Mutating a nanobody against a bacterial DUF4180 domain-containing protein

Target sequence: MDRFDEIAGETVLFAAADGSPIAGPTDVADLIGEAFSREARTIVLPVARLDPRFLVLSSRIAGEVIQKFTNYGFRVVILGDVSTAAAGSEPLQAFIRESNRGEGLWFLDDEAGLRARLER

Starting nanobody, numbered sequentially along the chain: QVQLVESGGGLVQAGGSLRLSCAASGFTGPILRMAWYRQAPGKEREWVAAIVVEFDKTRYADSVKGRFTISRDNAKNTVYLQMNSLKPEDTAVYYCNVKEALGGSRYASYWGQGTQVTVSA

The two are predicted to dock like this:
Amino acid sequence: MDRFDEIAGETVLFAAADGSPIAGPTDVADLIGEAFSREARTIVLPVARLDPRFLVLSSRIAGEVIQKFTNYGFRVVILGDVSTAAAGSEPLQAFIRESNRGEGLWFLDDEAGLRARLER
Amino acid sequence: QVQLVESGGGLVQAGGSLRLSCAASGFTGPILRMAWYRQAPGKEREWVAAIVVEFDKTRYADSVKGRFTISRDNAKNTVYLQMNSLKPEDTAVYYCNVKEALGGSRYASYWGQGTQVTVSA
């Protein structure tokens, strides 16, 4: 079940870990609707919710999905362990590193890390 | 310049119906979201319903689900709230809210002046 939480004065939408895999921009319409309806600023996607090819950069799935959220002004957080995928892909390592320097897309291990990052 | 004008409020008996309209004009960018909020005396403003324009997806607060319907008319840039089976606790000033895309992952949020809905027992 998707849930909302208040962290550092903003509303955050946590997508459920169980559910249909996110494999393209059409798969996030309901999440965008939920986030806009409750004025969330940040949407958290657990790694378990992602299609297996999401972190394969040549699939373009991550780029298209993230662009959809960004067009609506949301910050996206990929939450969970991506170390296995990253170890096998230098482009993904670079992408994670560059994304984490910005404010639009973060790769974080757990909710405690997200809370700490939002509270800075 | 952007303008949002709500109409359709009034006094109605419990169990009755009203239809609110919000006419939107003056936008230069795409409209992303149209929504209704309400504020009862002594309470904070609360979200009631929203429509996300690109997907034509509607969402409702639990307190109104099944009784209220949000819709829009693209040709007129107008959003509606059909309110059925009204209860005294629905009494509030109802506000229209619109989010316009500004580019660069930014948006502007606009509010109307509100329209009073009063539901008598």
């Amino acid at each position: 079940m998707d849930r909302f939480d208040e962290i550092a004065g903003e509303t955050v939408l946590f997508a459920a870990a169980d559910g249909s895999p996110i494999a393209g921009p059409t798969d996030v319409a309901d999440l965008i609707g939920e986030a806009f309806s409750r004025e969330a600023r940040t949407i958290v996607l657990p790694v378990a919710r992602l299609d297996p090819r999401f972190l394969v950069l040549s699939s373009r799935i991550a780029g298209e999905v993230i662009q959809k959220f960004t067009n609506y002004g949301f910050r996206v957080v990929i939450l969970g362990d991506v170390s296995t995928a990253a170890a096998g892909s230098e482009p993904l390592q670079a992408f994670i590193r560059e994304s984490n320097r910005g404010e639009g897309l973060w790769f974080l291990d757990d909710e405690a890390g997200l809370r700490a990052r939002l509270e800075r | 310049q952007v303008q949002l004008v709500e109409s359709g409020g009034g006094l109605v008996q419990a169990g009755g119906s009203l239809r609110l309209s919000c006419a939107a004009s003056g936008f230069t960018g795409p409209i992303l979201r149209m929504a209704w909020y309400r504020q009862a005396p002594g309470k904070e403003r609360e979200w009631v319903a929203a429509i996300v324009v690109e997907f034509d997806k509607t969402r409702y607060a639990d307190s109104v689900k099944g009784r209220f319907t949000i819709s829009r008319d693209n040709a007129k840039n107008t959003v509606y709230l059909q309110m059925n089976s009204l209860k005294p606790e629905d009494t509030a000033v109802y506000y229209c809210n619109v989010k316009e895309a500004l580019g660069g992952s930014r948006y502007a949020s606009y509010w109307g002046q509100g329209t009073q809905v009063t539901v008598s027992a």

All structures and binding outcomes here are computed predictions, not measurements.

The first design makes Arg33Glu in CDR1 of the nanobody, which starts without a reliable placement on the target, so Arg33 has no assignable contacts. It comes out far ahead in the prediction and becomes the parent. The nanobody now docks, with Glu33 against target Phe36. That contact alone does not explain the gain, though the charge reversal may suit the surroundings.

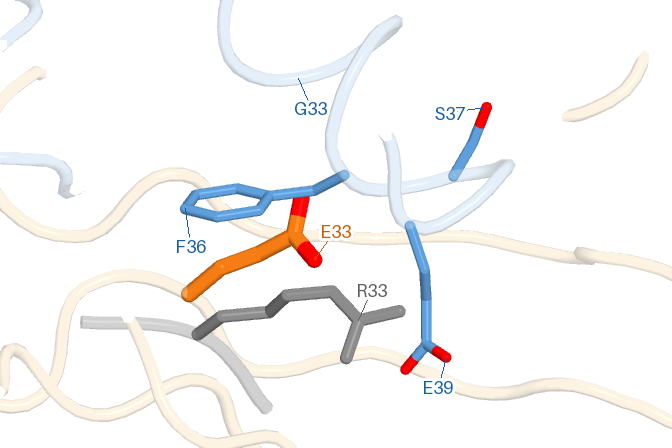
Arg33Glu near target Gly33, Phe36, Ser37 and Glu39, with the old side chain gray, the new one orange and target residues blue. Each close-up shows one of several predicted models, with close polar atoms joined by dashes; the discussion ignores those that don't recur across predictions.

Next come Phe55Ile in CDR2 and Tyr107Lys in CDR3. Phe55 rests on target Ala29 and Tyr72, while Tyr107 lies against target Phe36, Glu39, Arg41, Gly73 and Phe74 and hydrogen-bonds to the backbone there. The modelled interaction gets much weaker. Ile55 keeps only Ala29, and Lys107 retains Phe36 and Phe74 but trades the old hydrogen bonds for one to the Gly73 backbone. Losing aromatic surface probably hurts, though either mutation could be responsible.

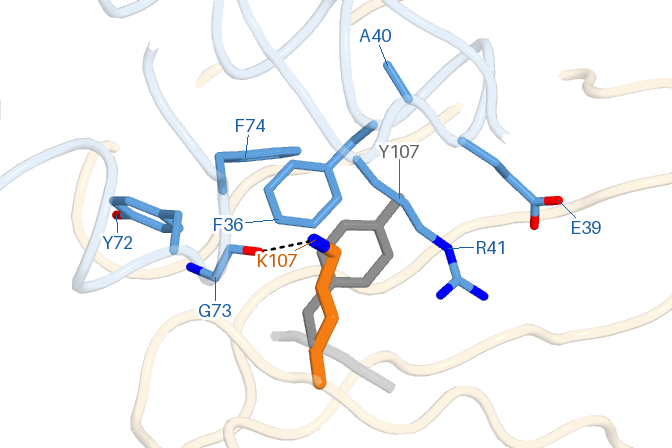
Tyr107Lys among target Phe36, Glu39, Ala40, Arg41, Gly73 and Phe74.

Glu33Leu alone replaces the acid that leans on target Phe36. This design falls far behind the parent in the prediction. Leucine still touches Phe36, but binder Leu32 loses that ring and binder Glu54 slips off target Tyr72. Glutamate apparently offers more than packing, perhaps helping to position its neighbours.

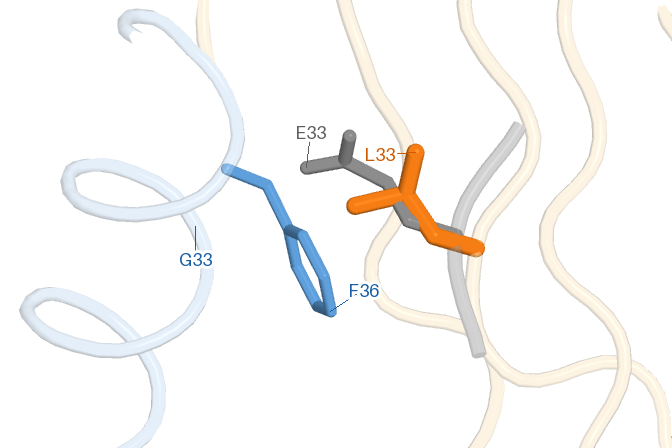
Glu33Leu beside target Gly33 and Phe36.

Leu32Trp in CDR1 is paired with Glu54Ala in CDR2. Leu32 contacts target Phe36 and Tyr72, and Glu54 forms a salt bridge with target Lys68 and a hydrogen bond to Tyr72. The result is a much weaker modelled interaction, with no dependable docking. Tryptophan may be too bulky, and alanine cannot make the polar bonds.

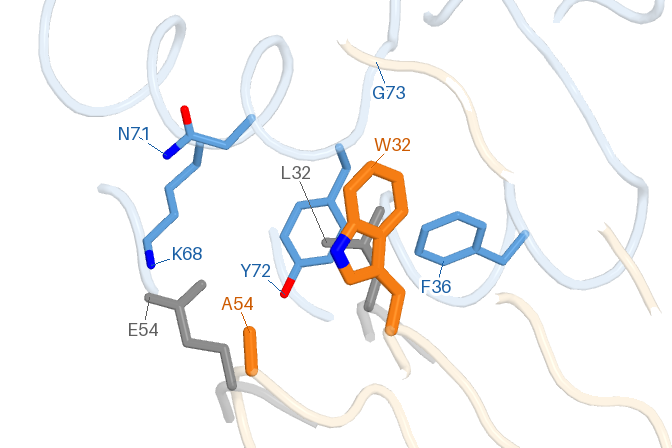
Leu32Trp and Glu54Ala near target Phe36, Lys68 and Tyr72.

Arg59Tyr in CDR2 comes with Lys99Thr in CDR3. Arg59 lies along target Gly33 and Glu34, hydrogen-bonding to the Gly33 backbone, and Lys99 touches target Phe36 and makes a salt bridge with Glu39. In the prediction the pair lands far behind, and the placement becomes uncertain. Removing positive charges that face an acidic stretch is a plausible cause.

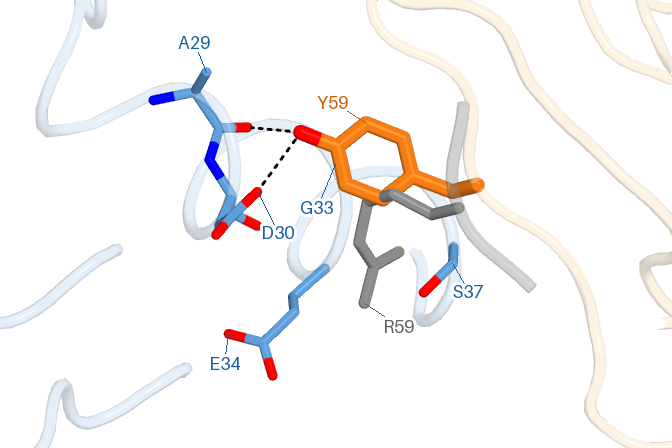
Arg59Tyr near target Asp30, Gly33, Glu34 and Ser37.

Glu33Met and Ser105Gly alter the contact with target Phe36 and a CDR3 residue that only grazes the target around Thr70 and Gly73. The modelled interaction weakens sharply. Met33 stays on Phe36 and Gly105 remains peripheral, while binder Tyr37 and Arg59 lose hydrogen bonds to the target backbone. The resemblance to Glu33Leu points to the missing glutamate, although glycine may contribute.

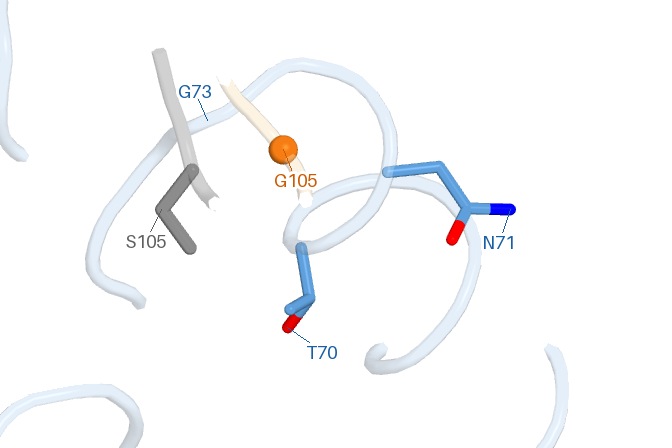
Ser105Gly near target Thr70, Asn71 and Gly73, with the old binder laid onto the new pose.

Arg106Leu and Ser109Thr both lie in CDR3, where Arg106 shares a backbone hydrogen bond with target Gly73 and Ser109 hydrogen-bonds to target Glu39. The design comes out behind in the prediction. Leu106 has no lasting contact, and Thr109 merely brushes Glu39. Threonine keeps a hydroxyl, but its extra methyl, or a loop shift caused by leucine, may spoil the geometry.

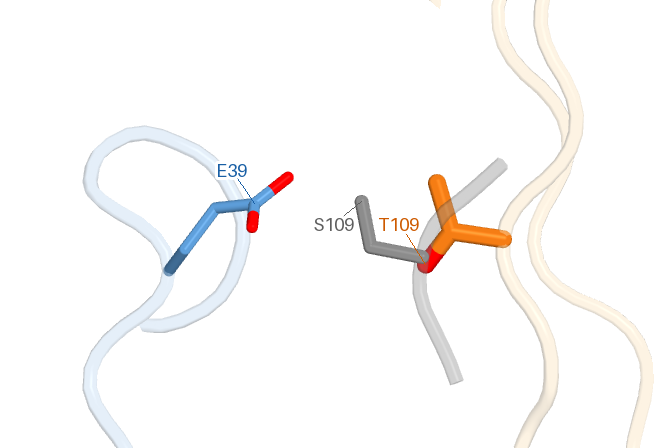
Ser109Thr beside target Glu39.

Gly103Ser and Ser105Pro change a CDR3 residue with no consistent contact and one that skims the target near Gly73. The modelled interaction is essentially unchanged, and the parent stays. Ser103 remains free, Pro105 settles against target Glu103 and Gly104, and binder Arg59 leaves target Glu34. This part of the loop seems tolerant.

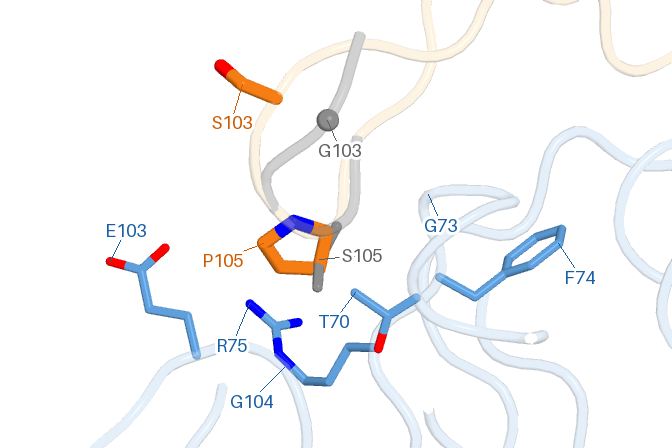
Ser105Pro and Gly103Ser near target Gly73, Phe74, Glu103 and Gly104.

Leu32Ile and Lys57Tyr replace the leucine on target Phe36 and Tyr72 and the CDR2 lysine that forms a salt bridge with target Asp30. Together they make the modelled interaction weaker. Ile32 keeps Tyr72 but loses Phe36. Tyr57 touches target Ala29 and hydrogen-bonds to Asp30, and binder Arg59 takes over the salt bridge. With that charge pairing replaced, the lost packing on Phe36 is a reasonable but unproven suspect.

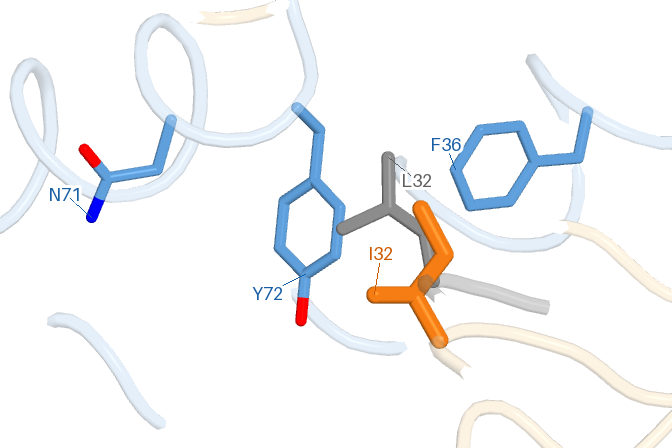
Leu32Ile near target Phe36, Asn71 and Tyr72.

Glu33Ile and Lys99Leu put hydrophobic side chains in place of charged ones that both touch target Phe36, with Lys99 also pairing with target Glu39. The prediction puts this design far behind and finds no convincing binding mode. Losing Glu33 could suffice, and leucine also leaves Glu39 without its charged partner.

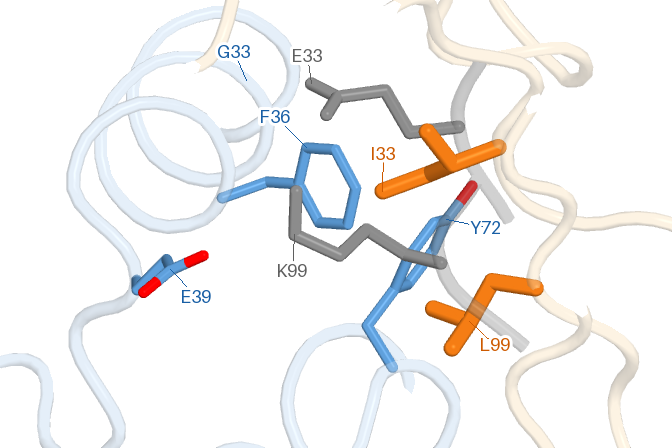
Glu33Ile and Lys99Leu near target Phe36 and Glu39.

Glu33Leu returns with Phe55Trp, at positions that contact target Phe36 and target Ala29 and Tyr72, respectively. The modelled interaction ends up far weaker. Trp55 reaches further, adding target Ile32 and Lys68, but Leu33 remains on Phe36 while binder Leu32 again loses it. Since Glu33Leu does similar damage alone, this shows only that tryptophan does not rescue it.

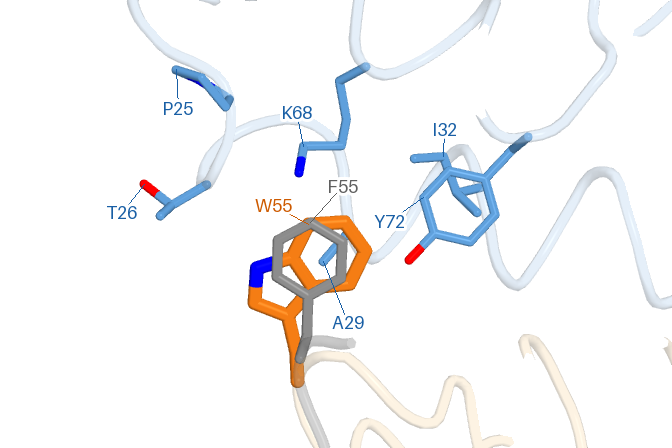
Phe55Trp among target Ala29, Ile32, Lys68 and Tyr72.

Phe55Tyr adds a hydroxyl to the ring on target Ala29 and Tyr72, and Lys99Met removes the charge facing target Glu39. The design comes out far behind in the prediction, without a settled position on the target. Methionine has roughly lysine's shape but no amine, which suggests a need for a polar partner to Glu39, though the new hydroxyl could also interfere.

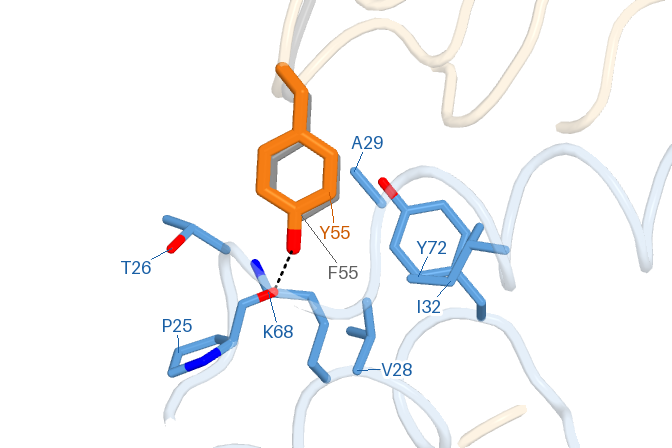
Phe55Tyr near target Ala29, Ile32, Lys68 and Tyr72.

Leu32Met changes the residue on target Phe36 and Tyr72, and Ala108Gly trims a CDR3 residue with no regular target contact. This time the modelled interaction gets stronger, and both mutations enter the parent. Met32 touches the same rings, Gly108 stays clear of the target, and binder Arg59 loses its hydrogen bond to target Gly33. The contacts do not explain the gain, but flexible methionine may fit better, or glycine may ease the loop's shape.

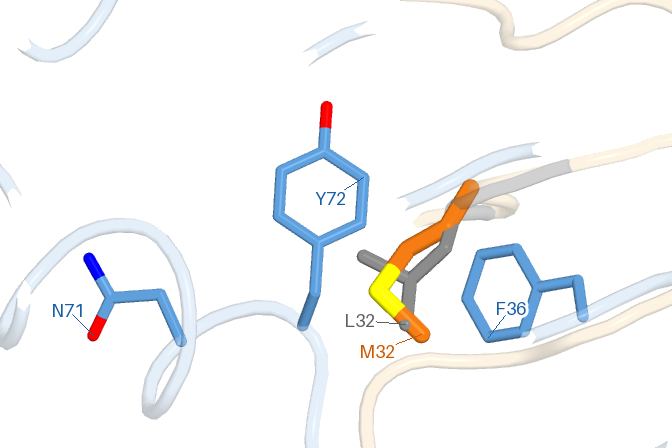
Leu32Met beside target Phe36, Asn71 and Tyr72.

Val52Leu in CDR2 lengthens a side chain resting on target Tyr72, and Ser105Asn changes one that grazes target Thr70, Gly73 and Phe74. The pair comes out ahead in the prediction and is carried forward. Leu52 leaves Tyr72 for target Ala29, Ile32 and Phe36, binder Arg59 regains its bond to target Gly33, and Asn105 still touches only lightly. Better filling of the hydrophobic helix face is the likelier reason, although neither mutation is tested alone.

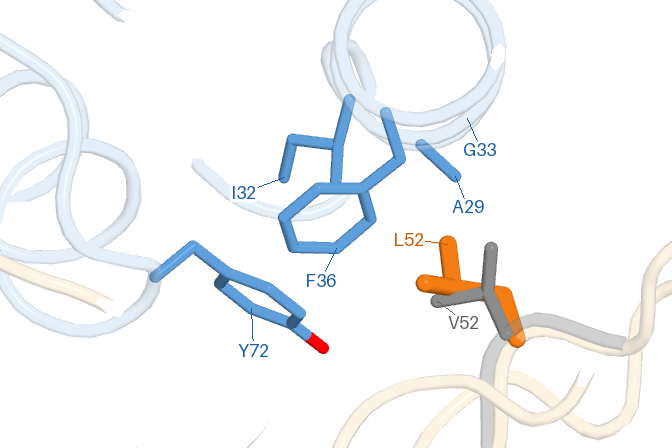
Val52Leu among target Ala29, Ile32, Phe36 and Tyr72.

Met32Val shortens the side chain on target Phe36 and Tyr72, while Lys99His replaces the lysine on target Phe36 and Glu39. The design is about level in the prediction, so the parent is kept. Val32 reaches both rings, and His99 stays on Phe36 and hydrogen-bonds to Glu39. A hydrogen bond may therefore stand in for the salt bridge, at least in this combination.

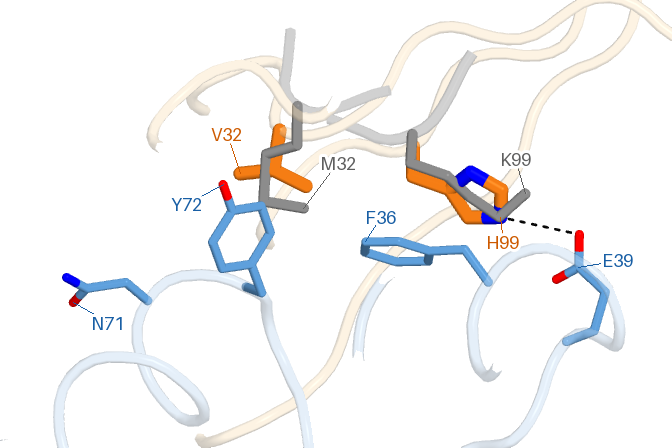
Met32Val and Lys99His near target Phe36, Glu39 and Tyr72.

Ala101Val and Arg106Ser alter CDR3 residues that, in this parent, only brush target Asn71 and Gly73, respectively. The modelled interaction holds about steady, and neither is adopted. Val101 remains marginal, and Ser106 forms a backbone hydrogen bond with Gly73. Such a bond needs no particular side chain, so the arginine seems dispensable.

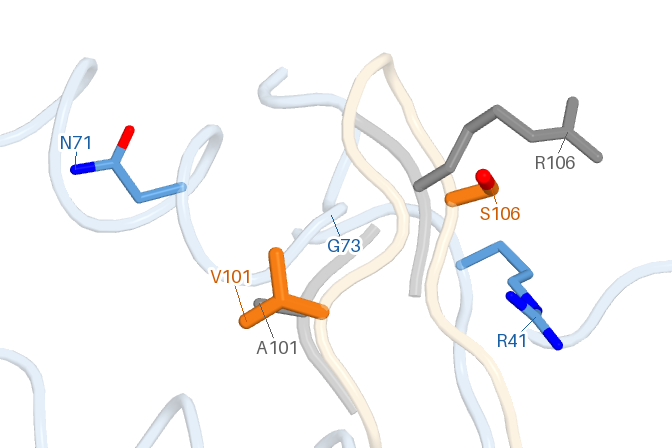
Arg106Ser and Ala101Val near target Arg41, Asn71 and Gly73.

The best design overall carries Leu32Met, Arg33Glu, Val52Leu, Ser105Asn and Ala108Gly. It comes out far ahead of the start in the prediction, with a confidently modelled interface.

Final sequence: QVQLVESGGGLVQAGGSLRLSCAASGFTGPIMEMAWYRQAPGKEREWVAAILVEFDKTRYADSVKGRFTISRDNAKNTVYLQMNSLKPEDTAVYYCNVKEALGGNRYGSYWGQGTQVTVSA

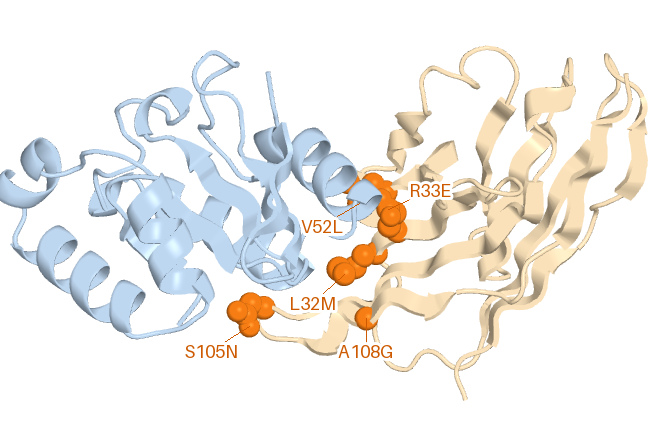
The whole final complex, with the target pale blue, the binder pale orange and side chains that differ from the start as orange spheres.

The predictions favor a binder that surrounds target Phe36 and covers nearby Ala29, Ile32 and Tyr72. Glutamate at binder position 33 has the clearest support. Around it, they favor a medium-sized hydrophobic residue such as methionine at 32, leucine at 52, and the original Phe55 and Tyr107, though this evidence comes from paired mutations.

The favored polar pairings are binder Glu54 with target Lys68 and Tyr72, binder Lys57 with target Asp30, and binder Ser109 and Lys99 (or possibly His99) with target Glu39. Binder Arg59 bonds to the target backbone, as does framework Tyr37, while framework Trp47 rests on target Ser37. Binder positions 101, 103, 105 and 106 appear more permissive.

The predictions argue against arginine or a hydrophobic residue at 33 and, less firmly, against tryptophan at 32, loss of the rings at 55 and 107, or a residue at 99 unable to bond with target Glu39.